# Nanobody replacements against a Corynebacterium DUF3168 domain-containing protein

Target, a DUF3168 domain-containing protein from Corynebacterium: MTDQRWGFPAHDDVVMNLLEDTFDTELVWVGSWEPDQDTADEYLATVIVTDNGYNTIDEERWATVEIEVQAEKRADAKRLAAEVATVLNALPGRDVRGVLVDDVVENTGPRMVGDIDHTKRTYGMVYTLAFRKQIVEGD

Starting nanobody, numbered sequentially along the chain: QVQLVESGGGLVQPGRSLRLSCAASGYAVSKTTMAWYRQAPGKQRELVASIYKNGLTNYADSVKGRFTISRDNGKNTVYLQMNSLKPEDTAVYYCNVFLTDYWGQGTQVTVSS

Folding the sequences together gives this model.
């Protein structure tokens, strides 16, 4: 049984679902928190989608995510980050598993986050998605 | 074992068309992002086109409107339709399972006046 409600979708779930529908999740880990080292080592790359809040304006919700792409090789992280940006920027007017996305604003395109004490290279980006109220699944 | 085999390359005159094929075995093209790259002599390998798991596509600016990536899941094959070929499209074309070391052997495309 699928529960449905009239409202706004969970924007971080929408982005994670898009990425799961775009990339091979046996090769690319997608989640809303940084996986532990043992888990991260089982994947070629990780993509972390962080809920950065929202504002509701004139019956539209403008919701922001921060996305971090990590891979052992800088070239792989850069390639994956560029493809993430591409699919997000192509998203206006399309749906993700039945959830309509009205607009996407690229607040900050992919940029390398400085080399820190992690074993992987990181690219960060920030996007804002616009949603109308709609029927969304509850589970 | 994953294998990717490109075919369809050749010598053609400018303005003509070619269709490249990438037959995959050991890996389902429907479950991954597949990409075409090319490498011209003395240049770095560059992304030409991608087809994502959900069917969306992406193209390098230099080929937009002229090239089309597609796939046939039943044949486990990815295609690159190359129209309006130019001398600068001359390169070895490779298919790749995105983010992996799985590459084909390459197929030569030469566009010569």

Nothing here is measured: all structures and binding effects are computational predictions.

## CDR1 and the target's acidic loop

In our computational screen, Y27K/K31R is predicted to strengthen binding over the starting nanobody. In CDR1, Tyr27 offers a hydrogen bond to target Asp24, whereas Lys27 forms salt bridges with Asp24 and Glu26. Arg31 also pairs with Glu26, while Lys31 only grazes the target. Positive charge probably suits this acidic loop, though the replacements share the credit. This design becomes the reference, the best so far, on which the next is built.

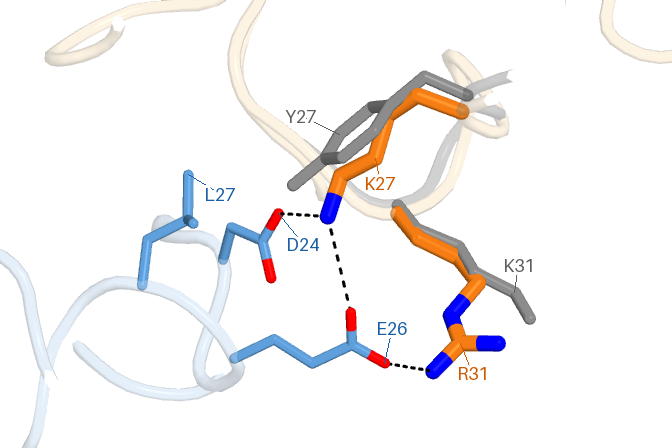
Y27K/K31R beside target Asp24 and Glu26, with old side chains in gray, new ones in orange and target residues in blue. Each close-up shows one of several predicted models, with close polar atoms joined by dashes; the discussion ignores those that don't recur across predictions.

## CDR3, CDR2 and the target's helices

F98L/L99I is worth a look, because it leaves predicted binding about the same. In CDR3, Leu98 keeps the phenylalanine's packing against target Phe23 and Glu83 but loses Arg79 and Leu80. Ile99 holds on to target Leu80 and trades Asp76 for Leu44. New hydrogen bonds from binder Tyr37 and Asn96 to Arg79 may compensate. The reference stays.

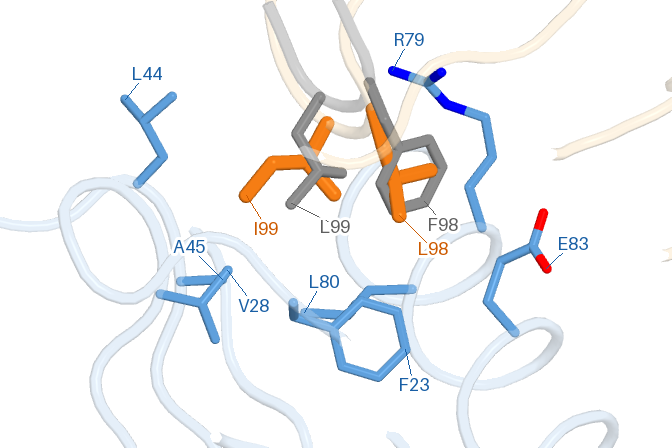
F98L/L99I near target Phe23, Leu44, Arg79, Leu80 and Glu83.

Following Y52L/N58H, the nanobody is predicted to bind more weakly. In CDR2, Tyr52 lies against target Thr22, Phe23, Glu83 and Val87 and hydrogen-bonds to Glu83. Leucine, shorter and without a hydroxyl, retains only the packing on Thr22 and Glu83. His58 also gives up the asparagine's contact with target Thr86. Either loss could matter, and neither replacement is kept.

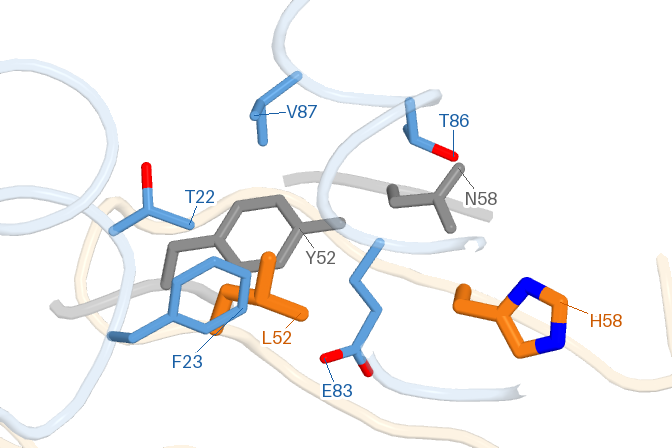
Y52L/N58H near target Thr22, Phe23, Glu83, Thr86 and Val87.

## Around target Thr22, Phe23 and Asp24

The screen predicts that T32Q/T33A weakens binding. In CDR1, Thr32 hydrogen-bonds to target Asp24 and Thr33 to the backbone of target Thr22, while Gln32 and Ala33 hardly reach those partners. Glutamine may be too long for this close fit, and alanine too small to offer anything in return. Both threonines stay.

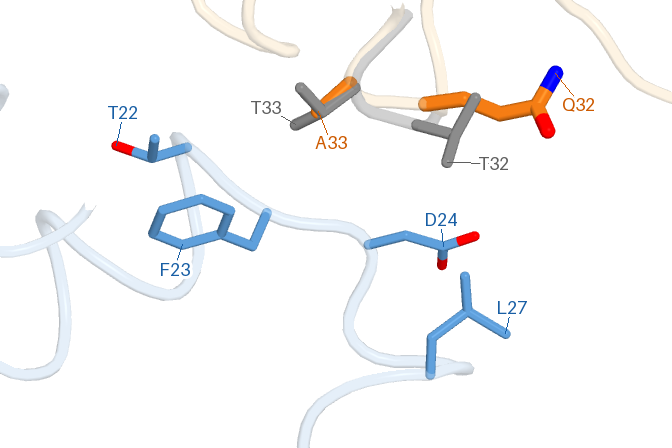
T32Q/T33A beside target Thr22, Phe23 and Asp24.

Y52R/K53L merits a look, because it greatly impairs predicted binding. The model cannot place this nanobody reliably, so only the old contacts can guide us. The design removes the Tyr52 ring along with Lys53, which hydrogen-bonds to the backbone of target Glu20 and Phe23. Leucine has no side-chain donor to take over that job. The reference is unchanged.

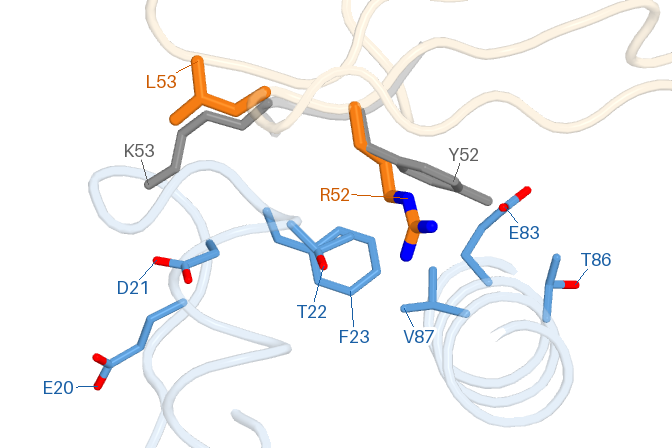
Y52R/K53L laid onto the reference pose, near target Glu20, Thr22, Phe23 and Glu83.

With T33V/L56I, the nanobody is expected to bind more strongly. Valine resembles threonine in shape but is nonpolar, and Val33 exchanges the hydrogen bond to target Thr22 for packing against Phe23. In CDR2, Ile56 has less contact with target Arg94 than leucine does, and binder Arg31 loses its salt bridge. The hydrophobic contact at 33 is a plausible source of the gain, but it is not tested alone. This becomes the reference.

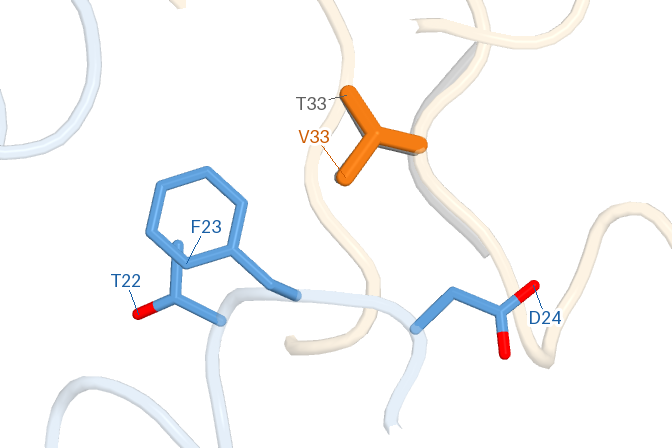
T33V beside target Thr22, Phe23 and Asp24.

In our screen, K27I/I56T is predicted to weaken binding. Uncharged Ile27 abandons the salt bridges to target Asp24 and Glu26, and binder Thr32 loses its hydrogen bond, although Arg31 picks up Asp24. Thr56, like isoleucine, only brushes target Arg94, so the lost charge is the likelier cause. The design is set aside.

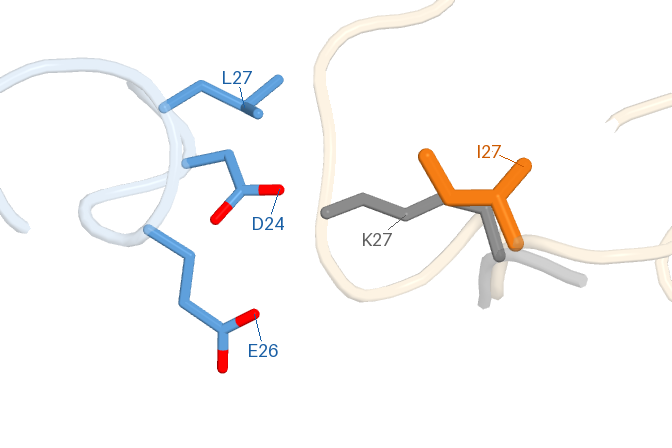
K27I beside target Asp24, Glu26 and Leu27.

K53H/L99Y is worth examining, because predicted binding falls sharply. No trustworthy pose emerges. Histidine lacks the reach and steady charge of Lys53, while tyrosine may be too bulky where Leu99 rests against target Asp76 and Leu80. These possibilities cannot be separated, and the reference stays.

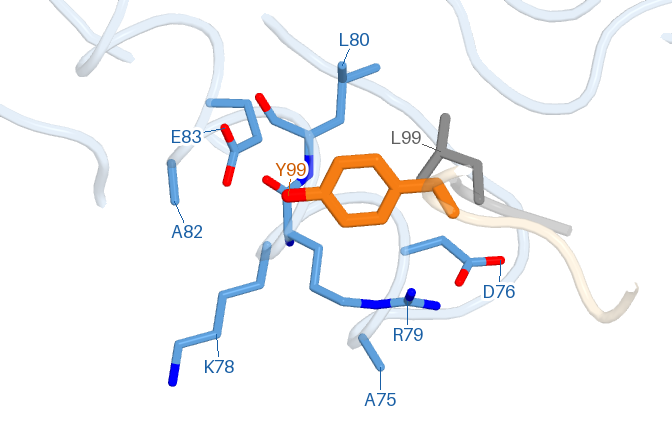
L99Y laid onto the reference pose, near target Asp76, Arg79 and Leu80.

## CDR2 across the helical face

Following S50E/I56W, the nanobody is predicted to bind more strongly. Where Ile56 makes only glancing contact, the large ring of Trp56 spreads over target Leu18, Val87, Ala90, Leu91 and Arg94, a mostly hydrophobic patch. Ser50 scarcely meets the target, but Glu50 forms a salt bridge with Arg79, despite lying near the like charge of target Glu83. Either replacement or both could drive the gain, and both enter the reference.

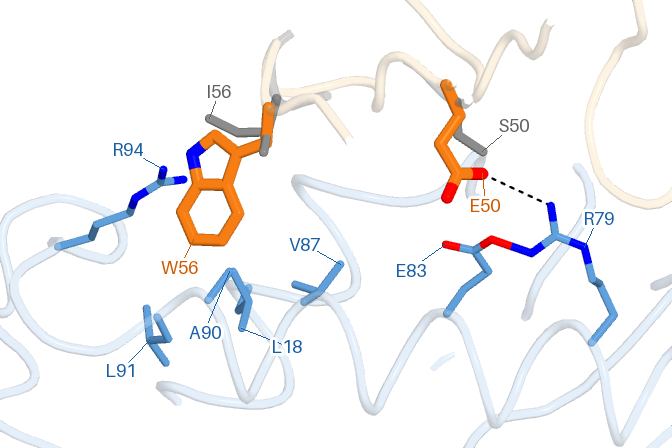
S50E/I56W near target Leu18, Arg79, Glu83, Val87, Ala90, Leu91 and Arg94.

## The binding loops along the target's acidic edge

Our computational screen predicts weaker binding for K27R/K53R. Arg27 preserves the salt bridges to target Asp24 and Glu26. Arg53, however, loses the lysine's hydrogen bond to the backbone of target Phe23 and its packing on Asp21 and Phe23. This suggests that shape matters at 53 as well as charge, with the broad guanidinium group fitting less well. Both lysines remain.

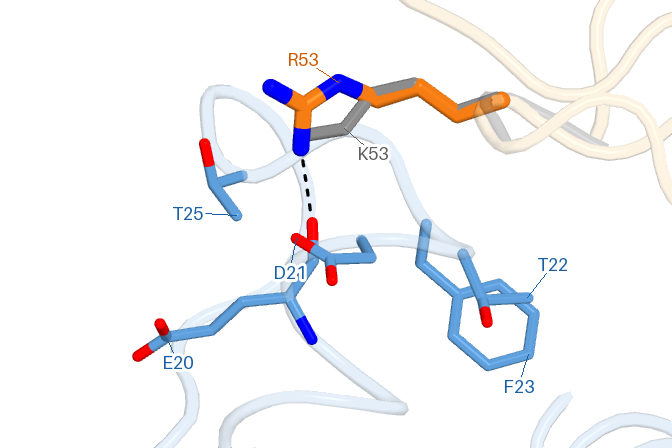
K53R beside target Glu20, Asp21, Thr22 and Phe23.

R31K/N54R deserves a look, because predicted binding barely moves. By now Arg31 only skims target Asp24, and lysine does the same. In CDR2, Arg54 keeps the backbone hydrogen bond with target Asp21 and swaps the asparagine's hydrogen bond to Thr22 for packing on Thr22 and Leu18. The exchange appears roughly even, and the reference stands.

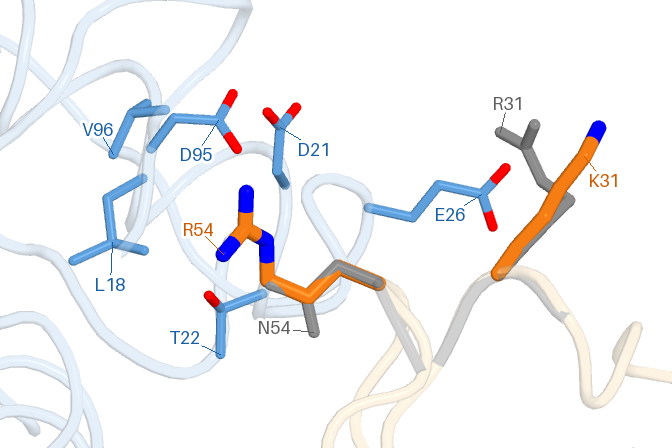
R31K/N54R near target Leu18, Asp21, Thr22 and Glu26.

After T32K/E50S, the nanobody is expected to bind far more weakly. Lys32 forms a salt bridge with target Asp24 in place of the threonine's hydrogen bond, but binder Lys27 loses its hold on Asp24 and Glu26, perhaps because the lysines compete. Returning to Ser50 also removes the salt bridge to target Arg79. A new ion pair can thus come at the cost of existing ones. Neither replacement is kept.

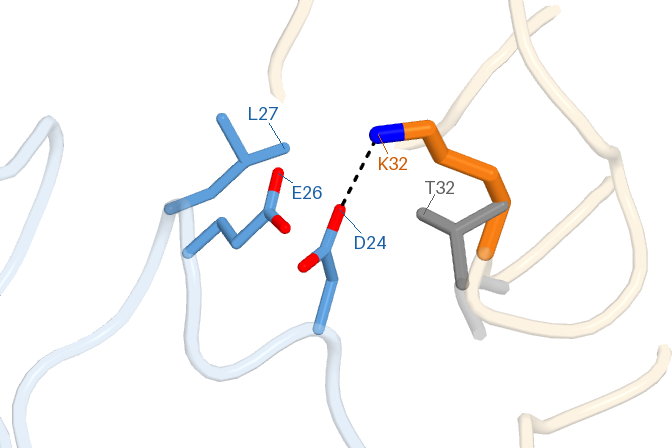
T32K beside target Asp24, Glu26 and Leu27.

In the screen, N54Q/L99R is predicted to weaken binding greatly. The model finds no dependable placement. Gln54 lengthens a side chain that hydrogen-bonds to target Thr22, and Arg99 puts a charge where leucine packs against target Leu80, near the positive Arg79. Since the longer arginine is tolerated at 54 in the R31K/N54R design, position 99 is the likelier problem. The reference holds.

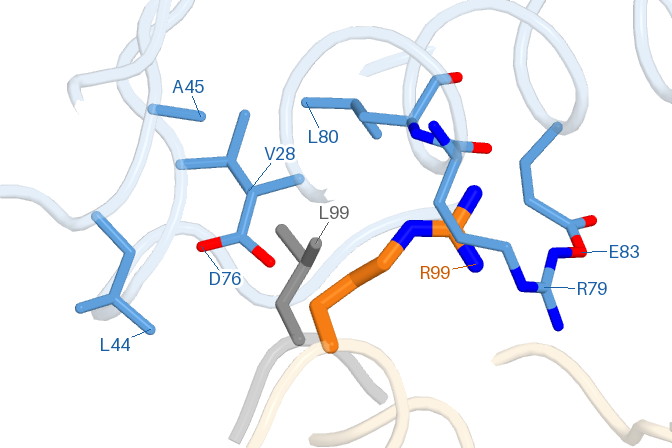
L99R laid onto the reference pose, near target Asp76, Arg79 and Leu80.

## The region around target Phe23 and Glu83

K53Q/F98V is worth a look, because it severely impairs predicted binding. Gln53 keeps its contacts with target Thr22, including the backbone-to-backbone hydrogen bond, but loses the lysine's bonds to Glu20 and Phe23. Val98 makes only faint contact where the phenylalanine sits among target Phe23, Arg79, Leu80 and Glu83, probably because it is too short. The design is dropped.

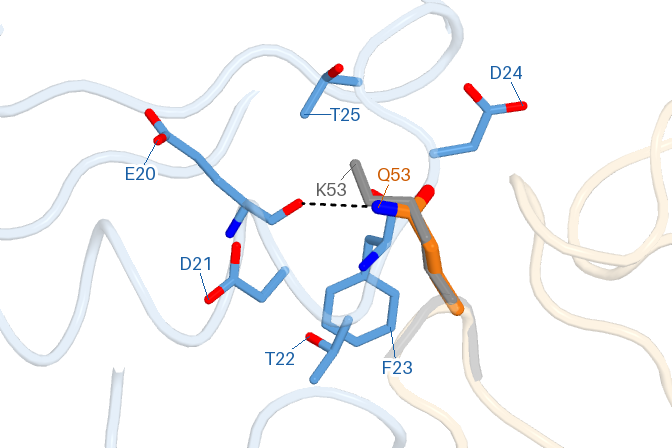
K53Q beside target Glu20, Asp21, Thr22 and Phe23.

Following Y52D/F98L, the nanobody is predicted to bind much more weakly. Asp52 leaves the tyrosine's site for a salt bridge with target Arg94, the pose shifts, and binder Lys27 and Thr32 lose their bonds to the acidic loop. Leu98 keeps most of the phenylalanine's partners and is tolerated in the earlier F98L/L99I design. Suspicion therefore falls on Asp52, which lacks a ring and may be repelled by target Glu83. The reference is retained.

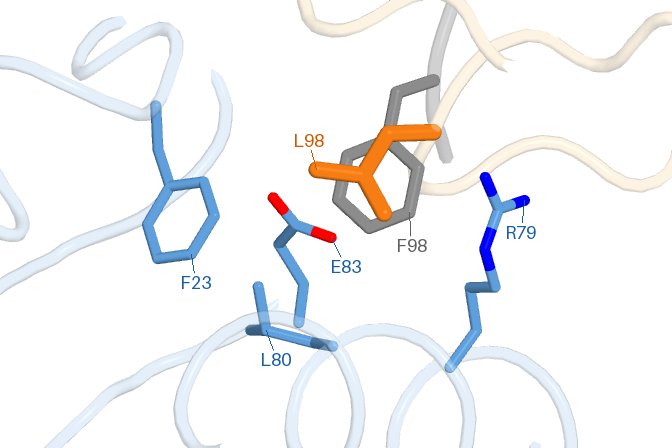
F98L near target Phe23, Arg79, Leu80 and Glu83.

Our screen predicts that Y52L/F98Q weakens binding. Leu52 packs only against target Thr22. Gln98 gains a hydrogen bond to target Glu83 but surrenders the phenylalanine's packing, and binder Leu99 slips off target Leu80. The polar contact apparently cannot make up for the loss of both rings, so neither replacement is carried forward.

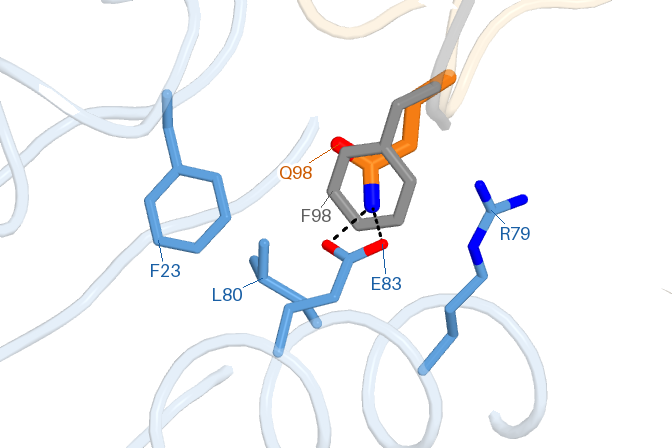
F98Q near target Phe23, Arg79, Leu80 and Glu83.

K27S/Y52G merits attention, because predicted binding drops steeply. The model again yields no reliable pose. Serine cannot reproduce the salt bridges of Lys27, and glycine removes the whole side chain that covers target Thr22, Phe23, Glu83 and Val87. Losing anchors in both CDR1 and CDR2 may explain the result. The reference is unchanged.

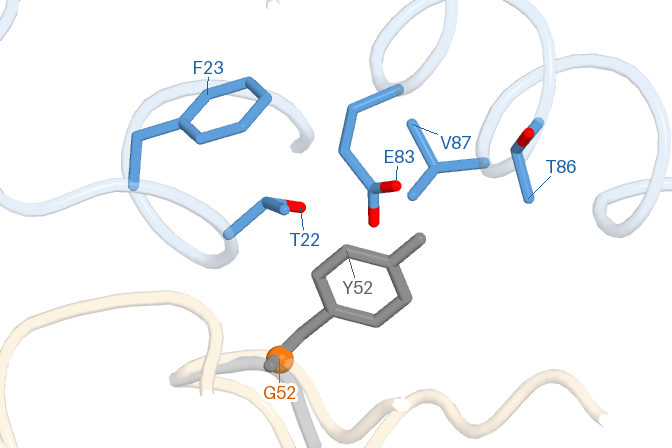
Y52G laid onto the reference pose, near target Thr22, Phe23, Glu83 and Val87.

## The interface as a whole

The best design carries Y27K/K31R/T33V/S50E/L56W. It is predicted to bind far better than the starting nanobody, and its interface is modelled with confidence.

Final sequence: QVQLVESGGGLVQPGRSLRLSCAASGKAVSRTVMAWYRQAPGKQRELVAEIYKNGWTNYADSVKGRFTISRDNGKNTVYLQMNSLKPEDTAVYYCNVFLTDYWGQGTQVTVSS

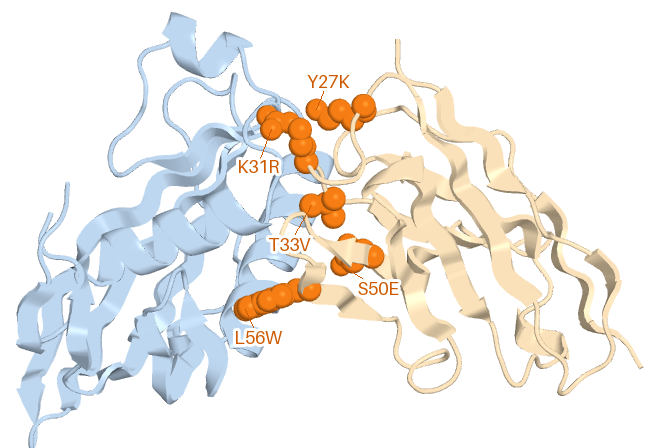
The final complex, with the target in pale blue, the binder in pale orange and side chains that differ from the start as orange spheres.

Because replacements come in pairs, the preferences at single positions are inferences. At the center, the predictions favor binder Tyr52, with its ring and hydroxyl against target Glu83, and Lys53, which reaches the target backbone at Glu20 and Phe23. Every design that replaces either one fares worse. Beside them, the predictions favor sizeable hydrophobic side chains at 98 and 99, Val33 against target Phe23, and a broad ring such as Trp56 over the patch around target Val87 and Leu91.

At the edges, they favor a positive residue at 27 for target Asp24 and Glu26, a compact hydrogen-bonding Thr32, and Glu50 opposite target Arg79. Positions 31 and 54 seem more accommodating.

The predictions argue against shrinking or charging position 52, swapping Lys53 even for arginine, adding a rival lysine at 32, putting a small or polar residue at 98, and placing tyrosine or arginine at 99.